The binder covers a largely helical surface of Stage III sporulation protein D from the Terrabacteria group, where leucines, alanines and threonines lie among charged side chains, many of them arginines.

Target: MHEQIRRRCVRLGRLLIETNLTVRALANATGYSKSTVHKDLTERLPNVDPGLSEQVAKILAYHKSIRHLRGGEATRQKWKNETPKQQADA

Starting antibody Fv: VH: QVQLVQSGAEVKKPGASVKVSCKASGYTSTFQLYNWMRQAPGQGLEWMGWINLDMENTKYADKFQGRVTFTLDTSISTAYMELSRLRSDDTAVYYCARIYSPSMEALDYWGQGTLVTVSS VL: DVVMTQSPLSLPVTLGQPASISCRSSQSLLDDDGYNILHWYLQKPGQSPQLLIYKASNRASGVPDRFSGSGSGTDFTLKISRVEAEDVGVYYCMQNLQLPITFGQGTKLEIK

This is the structural model for those sequences.
């Protein structure tokens, strides 16, 4: 795997954990295609950083589990309760 | 908590360049995506592009490609927008804005605006 | 580019009366996860835009509950149940589902 792609995968993975964004939103914020971001996070990252990949998988599973909920209410509620406290960024 | 403070108003002649600063103060998140918009007098808002600190990349709206440059000085938490080859129709208030709450995906923090006047 | 069309462009309202502003997009703003990536801003005279509603229907912090947003796909509405003097300004819808980010033309609300 090319070193530039390896670094991109880690950066995207860390950013996803920190922000709790969907793949689409992360793609828009980073300038990569949705398919590139999805492939980096689900196919490439497990081979680069398995620990980070496990954390990313939880975020992606969360978004999948709430897709049927109305108007983004569940996403908004979970974001209030989890994202800033769990990421410990500053 | 977060404030975006922009540099003061500027008066320029056609053909010159202008560089507007946008300083973040207070607590800032690690998600640093600075968007730039402008608003001509009495007109609506127009997106110029963004600079992303986290991925170290930029996106320019097609209209401004080749005339605008975004830069960052992370040591002083300041983003810059430079617009070159100014024309009279570049007269506008220029805004920086950020997404503070990423899951909202909305521009929830705006600078106060910088009036740039281009006249002969 | 996604074209955002607001109506009306001018909205004189009697104090205490309801107001309704329409925003129509040239393409669906519904993402794969069921969110409408459409936001509403108010620009009061002499001020920067301020966020009112994000993702079609969610009020931003500190926004009075007389403001509500609704709609999905291509048709969105901002409603003010009872207009107050402080609501004067220009209202914009904005989408950032796709780049470039695009705004509606604005709706100027004034008290008549």
């Amino acid at each position: 795997m090319h070193e530039q792609i390896r670094r991109r995968c880690v950066r995207l993975g860390r950013l996803l954990i920190e922000t709790n964004l969907t793949v689409r939103a992360l793609a828009n914020a980073t300038g990569y295609s949705k398919s590139t971001v999805h492939k980096d996070l689900t196919e490439r990252l497990p081979n680069v950083d398995p620990g980070l990949s496990e954390q990313v998988a939880k975020i992606l599973a969360y978004h999948k589990s709430i897709r049927h909920l109305r108007g983004g209410e569940a996403t908004r509620q979970k974001w209030k309760n989890e994202t800033p406290k769990q990421q410990a960024d500053a | 908590q977060v404030q975006l403070v922009q540099s003061g108003a500027e008066v320029k002649k056609p053909g010159a360049s202008v560089k507007v600063s946008c300083k973040a103060s207070g607590y800032t998140s690690t998600f640093q995506l600075y968007n730039w918009m402008r608003q001509a007098p009495g007109q609506g808002l127009e997106w110029m592009g963004w600079i992303n600190l986290d991925m170290e990349n930029t996106k320019y709206a097609d209209k401004f490609q080749g005339r605008v440059t975004f830069t960052l000085d992370t040591s002083i938490s300041t983003a810059y927008m430079e617009l070159s080859r100014l024309r009279s129709d570049d007269t506008a208030v220029y805004y920086c804005a950020r997404i503070y709450s990423p899951s909202m995906e909305a521009l929830d923090y705006w600078g106060q605006g910088t009036l740039v006047t281009v006249s002969s | 580019d996604v074209v955002m069309t607001q109506s009306p462009l001018s909205l004189p309202v009697t104090l205490g009366q309801p107001a309704s502003i329409s925003c129509r997009s040239s393409q669906s703003l519904l993402d794969d996860d069921g969110y409408n990536i459409l936001h509403w801003y108010l620009q009061k005279p002499g001020q920067s835009p301020q966020l009112l509603i994000y993702k079609a229907s969610n009020r931003a912090s500190g926004v009075p509950d007389r403001f509500s947003g609704s709609g999905s796909g291509t048709d969105f509405t901002l409603k003010i149940s009872r207009v107050e003097a402080e609501d004067v300004g220009v209202y914009y819808c904005m989408q950032n589902l796709q780049l470039p980010i695009t705004f509606g033309q604005g709706t100027k609300l004034e008290i008549k």

Every structure and outcome here is computed, so each verdict reflects a predicted interface and no laboratory measurement. Numbering runs sequentially along each chain shown, without an antibody numbering scheme. Binder residues are marked heavy-chain or light-chain, and unmarked residues belong to the target. Each mutant is built on the running best, initially the starting Fv, and its substitutions carry forward only if it does better.

## Mutant 1

Carrying heavy-chain T to R at position 30 and E to D at position 105, the binder is predicted to be impaired in binding relative to the running best. The arginine turns a hydrogen bond with E18 into a salt bridge, and the shorter aspartate still pairs with R24. However, the binder shifts, and heavy-chain W50 loses its packing against A29 and T30, which may outweigh the new charge pair.

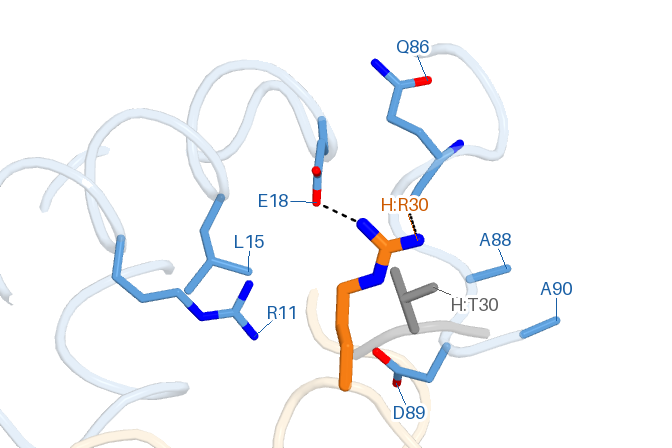
Heavy-chain T to R at position 30 near E18 and D89, with the old side chain gray, the new one orange and target residues blue. Throughout, dashed lines are the polar contacts of just the one model drawn; the text goes by what most predictions agree on, which may be fewer bonds.

## Mutant 2

Here is how light-chain D to M at position 31 and D to I at position 32 fare: modelled binding is worse. The methionine rests against R24 and the isoleucine against R67, but the salt bridges to R24 and K34 disappear. Hydrophobic contact seems a poor replacement for charge pairing on this basic patch.

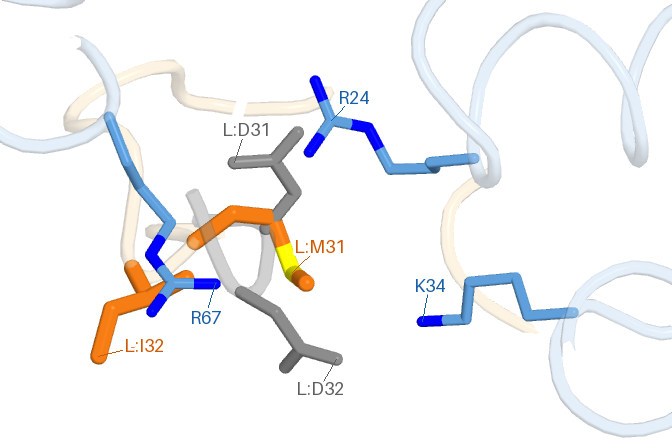
Light-chain D to M at position 31 and D to I at position 32, with R24, K34 and R67.

## Mutant 3

After heavy-chain N to L at position 52 and D to V at position 54, predicted binding deteriorates sharply. Beforehand, the asparagine hydrogen-bonds to the A29 backbone and the aspartate lies against L15. Leucine cannot supply that bond, a plausible cost, but the mutant cannot be placed reliably enough to read its contacts.

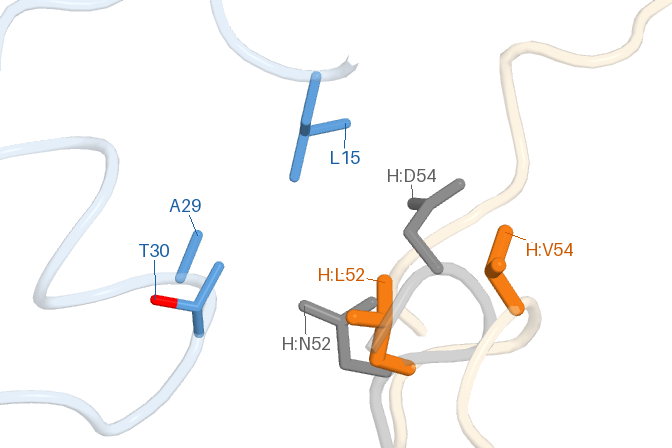
Heavy-chain N to L at position 52 and D to V at position 54, overlaid on the earlier pose beside L15, A29 and T30.

## Mutant 4

Modelling suggests that, with heavy-chain N to R at position 52 and S to W at position 103, the binder loses much of its affinity. Bulky residues replace the asparagine bonded to A29 and a serine that grazes T19, and again no trustworthy pose emerges. The repeated loss points to heavy-chain N52, although it is never changed alone.

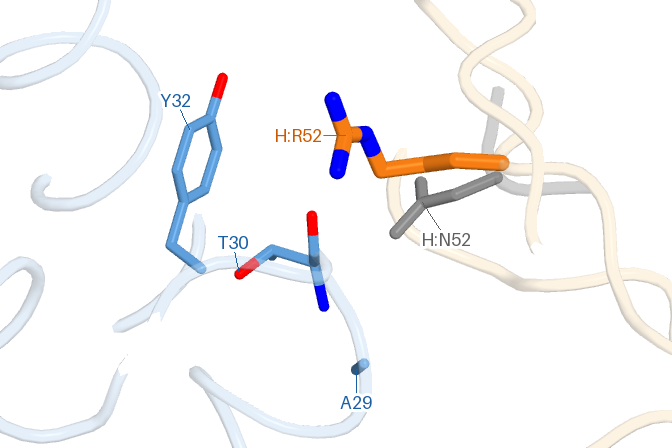
Heavy-chain N to R at position 52, overlaid on the earlier pose beside A29, T30 and Y32.

## Mutant 5

With light-chain D to K at position 33 and N to R at position 96, the binder is expected to bind less well than the running best. The lysine puts a positive charge beside R67, where aspartate makes a salt bridge, and the backbone hydrogen bond from light-chain position 96 to N28 is lost. Either change could be responsible.

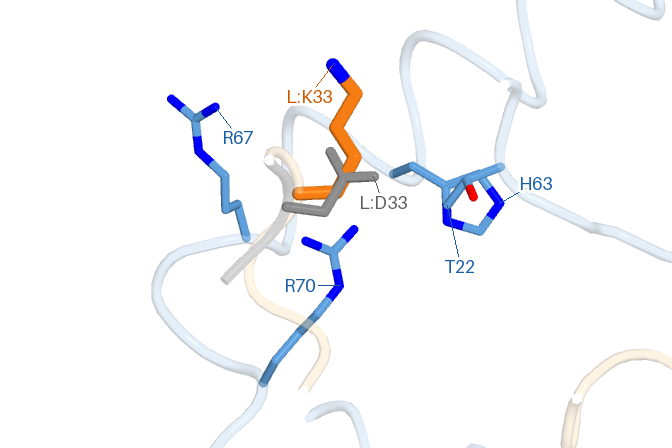
Light-chain D to K at position 33, with T22, R67 and R70.

## Mutant 6

Take heavy-chain D to Q at position 54 and Y to R at position 100: this mutant is predicted to bind better, and becomes the running best. The glutamine trades contact with L15 for a hydrogen bond to E18, removing a negative charge near that acid. The arginine forms a salt bridge with D89, whereas the tyrosine has no stable partner. Both changes suit acidic neighbours, but their contributions cannot be separated.

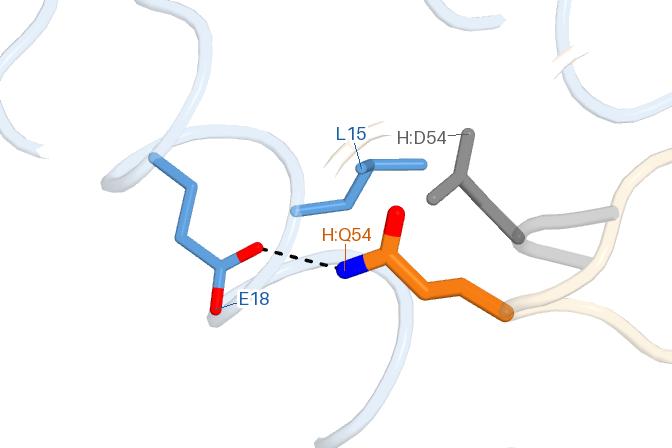
Heavy-chain D to Q at position 54, with L15 and E18.

## Mutant 7

After heavy-chain W to Q at position 50 and light-chain D to W at position 31, computed binding falls steeply. The original tryptophan covers A29, T30 and G31 and hydrogen-bonds to the N28 backbone, while glutamine only brushes G31. The new tryptophan lies against R24 and K34 but cannot keep the salt bridge to R24. Both losses probably matter.

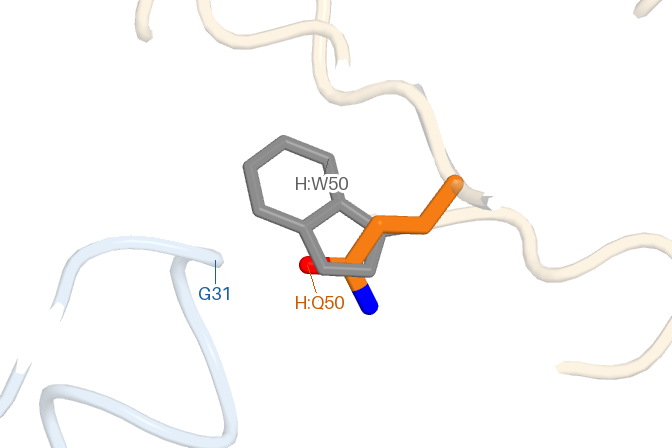
Heavy-chain W to Q at position 50 beside G31, with the earlier binder overlaid on the new pose.

## Mutant 8

Modelling suggests that, with light-chain G to D at position 34 and Y to D at position 35, the binder roughly retains its affinity. Contact with R76 is lost, and neither aspartate finds a lasting partner. Extra negative charge apparently offers little when left unpaired.

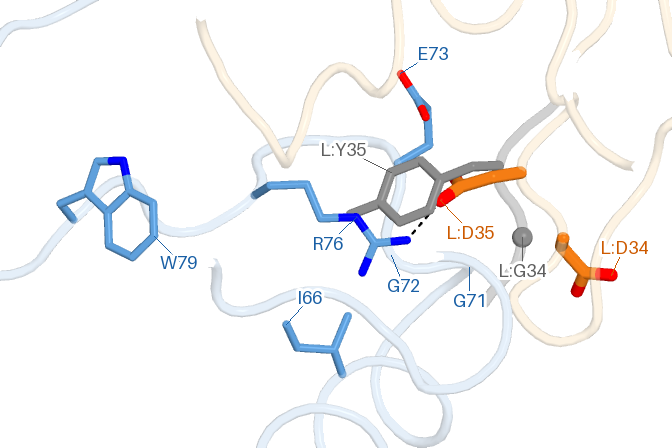
Light-chain G to D at position 34 and Y to D at position 35, with E73 and R76.

## Mutant 9

Carrying heavy-chain E to W at position 56 and light-chain D to E at position 33, the binder has weaker predicted binding than the running best. The longer light-chain acid pairs with R70 as well as R67, but the tryptophan gives up a salt bridge to R11 and makes no consistent contact. Losing R11 may be the larger effect.

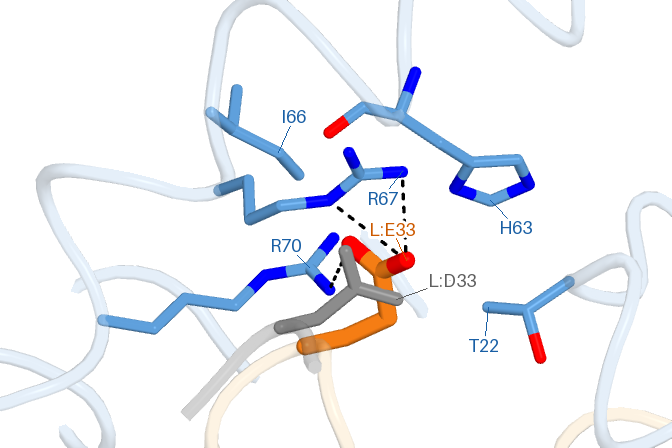
Light-chain D to E at position 33, with T22, R67 and R70.

## Mutant 10

Consider heavy-chain T to R at position 30 and S to N at position 101: modelled binding is better, and both join the running best. The arginine again replaces a hydrogen bond to E18 with a salt bridge, while heavy-chain position 101 has no regular partner before or after. This hints that mutant 1 suffers from its shortened acid, although the backgrounds differ.

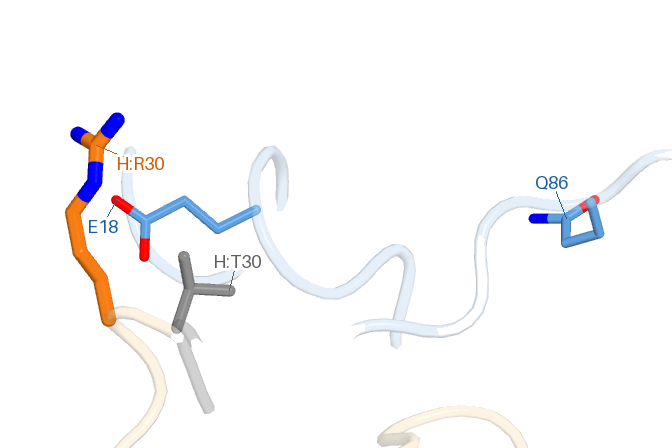
Heavy-chain T to R at position 30, with E18 and Q86.

## Mutant 11

After light-chain I to V at position 37 and A to F at position 60, predicted binding improves, giving a new running best. The smaller valine eases away from R24, and light-chain position 60 stays without a steady contact. Elsewhere, heavy-chain R100 regains its salt bridge to D89 and hydrogen bonds around N28 rearrange. Contacts at the substituted positions do not explain the gain.

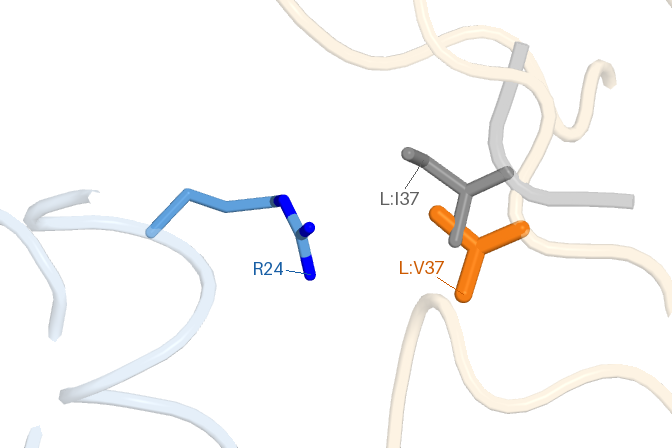
Light-chain I to V at position 37, with R24.

## Mutant 12

Modelling suggests that, with heavy-chain E to W at position 56 and N to V at position 57, the binder loses affinity. The tryptophan merely skims R11, and the valine meets Y32 but forfeits the hydrogen bond to the T30 backbone. Together with mutant 9, this suggests that the salt bridge to R11 is worth keeping.

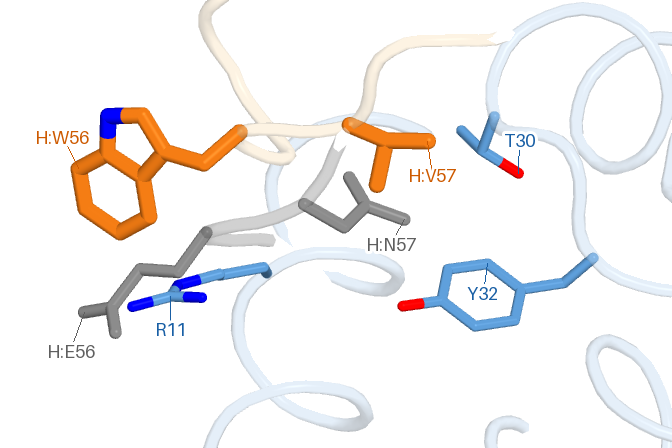
Heavy-chain E to W at position 56 and N to V at position 57, with R11, T30 and Y32.

## Mutant 13

Carrying heavy-chain T to S at position 58 and M to R at position 104, the binder is essentially unchanged in predicted binding. Neither original residue engages the target consistently. The new arginine pairs with D89, but heavy-chain R100 loses its packing there, so the arginines may compete for the same acid.

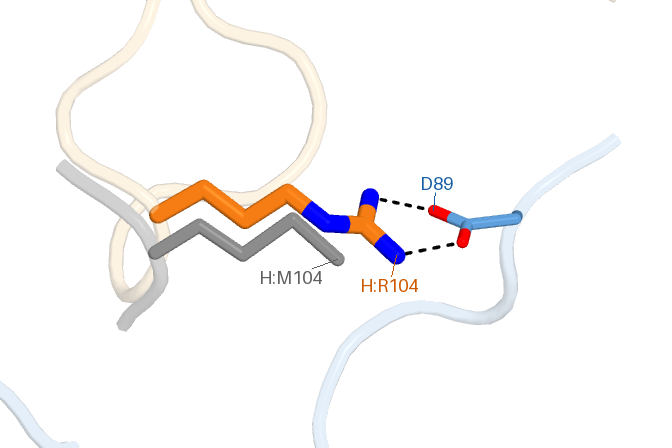
Heavy-chain M to R at position 104, with D89.

## Mutant 14

Here is how heavy-chain R to Y at position 100 and light-chain D to Y at position 33 fare: computed binding is about the same. Salt bridges to D89 and R67 vanish, but the light-chain tyrosine nestles against T22, H63 and R67 and hydrogen-bonds to R67. That broader contact may compensate, or the lost bridges may contribute little.

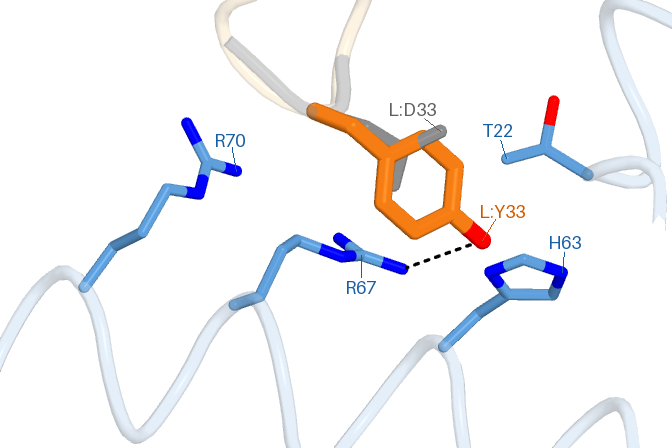
Light-chain D to Y at position 33, with T22, H63, R67 and R70.

## Mutant 15

After heavy-chain Y to R at position 27 and light-chain S to T at position 57, predicted binding remains comparable. The tyrosine's contact with A90 goes, and a glancing light-chain contact moves from K80 to E73. Heavy-chain R100 also releases D89, suggesting that the target's tail is a secondary anchor.

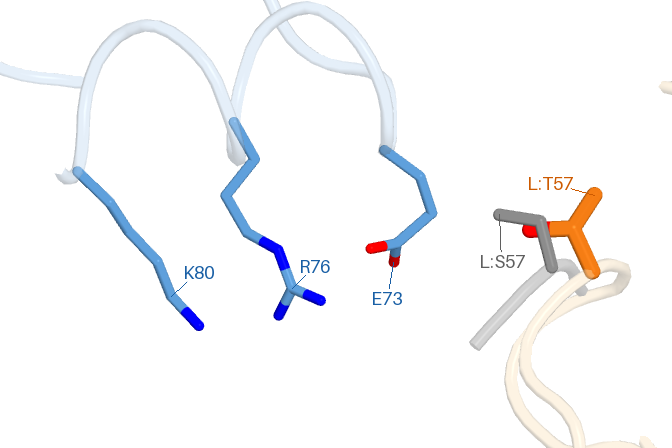
Light-chain S to T at position 57, with E73, R76 and K80.

## Mutant 16

Modelling suggests that, with heavy-chain R to P at position 100 and P to Y at position 102, the binder suffers a large loss of affinity. The D89 salt bridge disappears, and the tyrosine hardly reaches T19 and L21, where the original proline sits closely. Since mutants 14 and 15 tolerate losing D89, lost packing or a loop reshaped by moving the proline is the likelier cause.

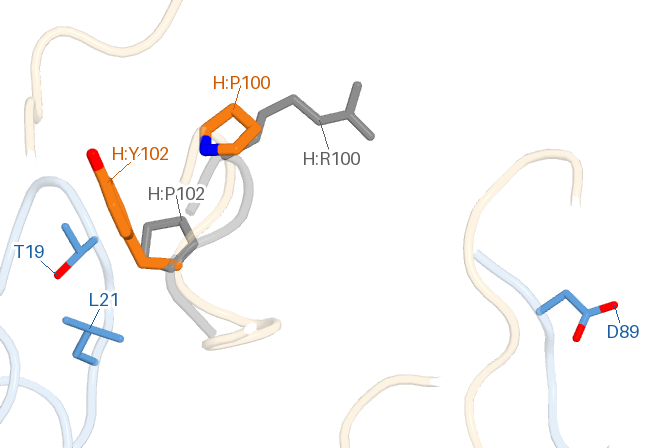
Heavy-chain R to P at position 100 and P to Y at position 102, with T19, L21 and D89.

## What the target wants

The overall best is mutant 11, with a confidently modelled interface and far better predicted binding than the start. It carries heavy-chain R30, Q54, R100 and N101 and light-chain V37 and F60.

Best design: VH: QVQLVQSGAEVKKPGASVKVSCKASGYTSRFQLYNWMRQAPGQGLEWMGWINLQMENTKYADKFQGRVTFTLDTSISTAYMELSRLRSDDTAVYYCARIRNPSMEALDYWGQGTLVTVSS VL: DVVMTQSPLSLPVTLGQPASISCRSSQSLLDDDGYNVLHWYLQKPGQSPQLLIYKASNRFSGVPDRFSGSGSGTDFTLKISRVEAEDVGVYYCMQNLQLPITFGQGTKLEIK

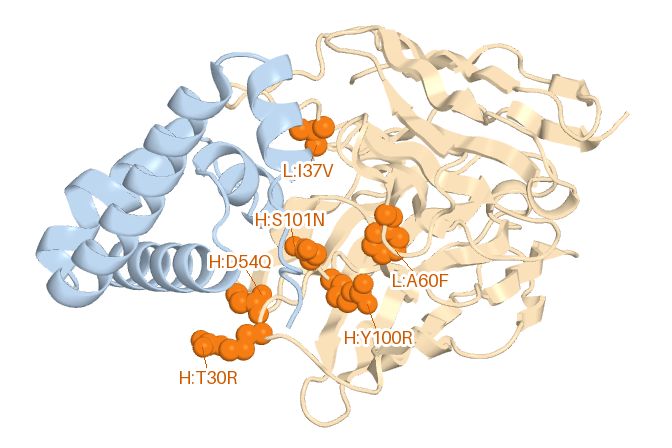
The whole final complex, with the target pale blue, the binder pale orange and side chains that differ from the start as orange spheres.

Because substitutions come in pairs, each residue's role is an inference. The predictions favor a hydrophobic core of heavy-chain F31, W50, M55 and P102 over L12, L15, T19, L21 and A29 to Y32, with the small amides of heavy-chain N52 and N57 bonding to the target backbone.

Around that core, they favor matched charges: acids at heavy-chain positions 56 and 105 facing R11 and R24, acids at light-chain positions 31 and 32 facing R24 and K34, and arginine at heavy-chain position 30 facing E18. Light-chain position 33 appears to accept aspartate or tyrosine beside R67, and pairing with D89 looks optional.

They disfavor swapping paired acids for nonpolar side chains, placing positive charge beside R67, replacing heavy-chain W50 or N52, and moving the proline within the third heavy-chain binding loop.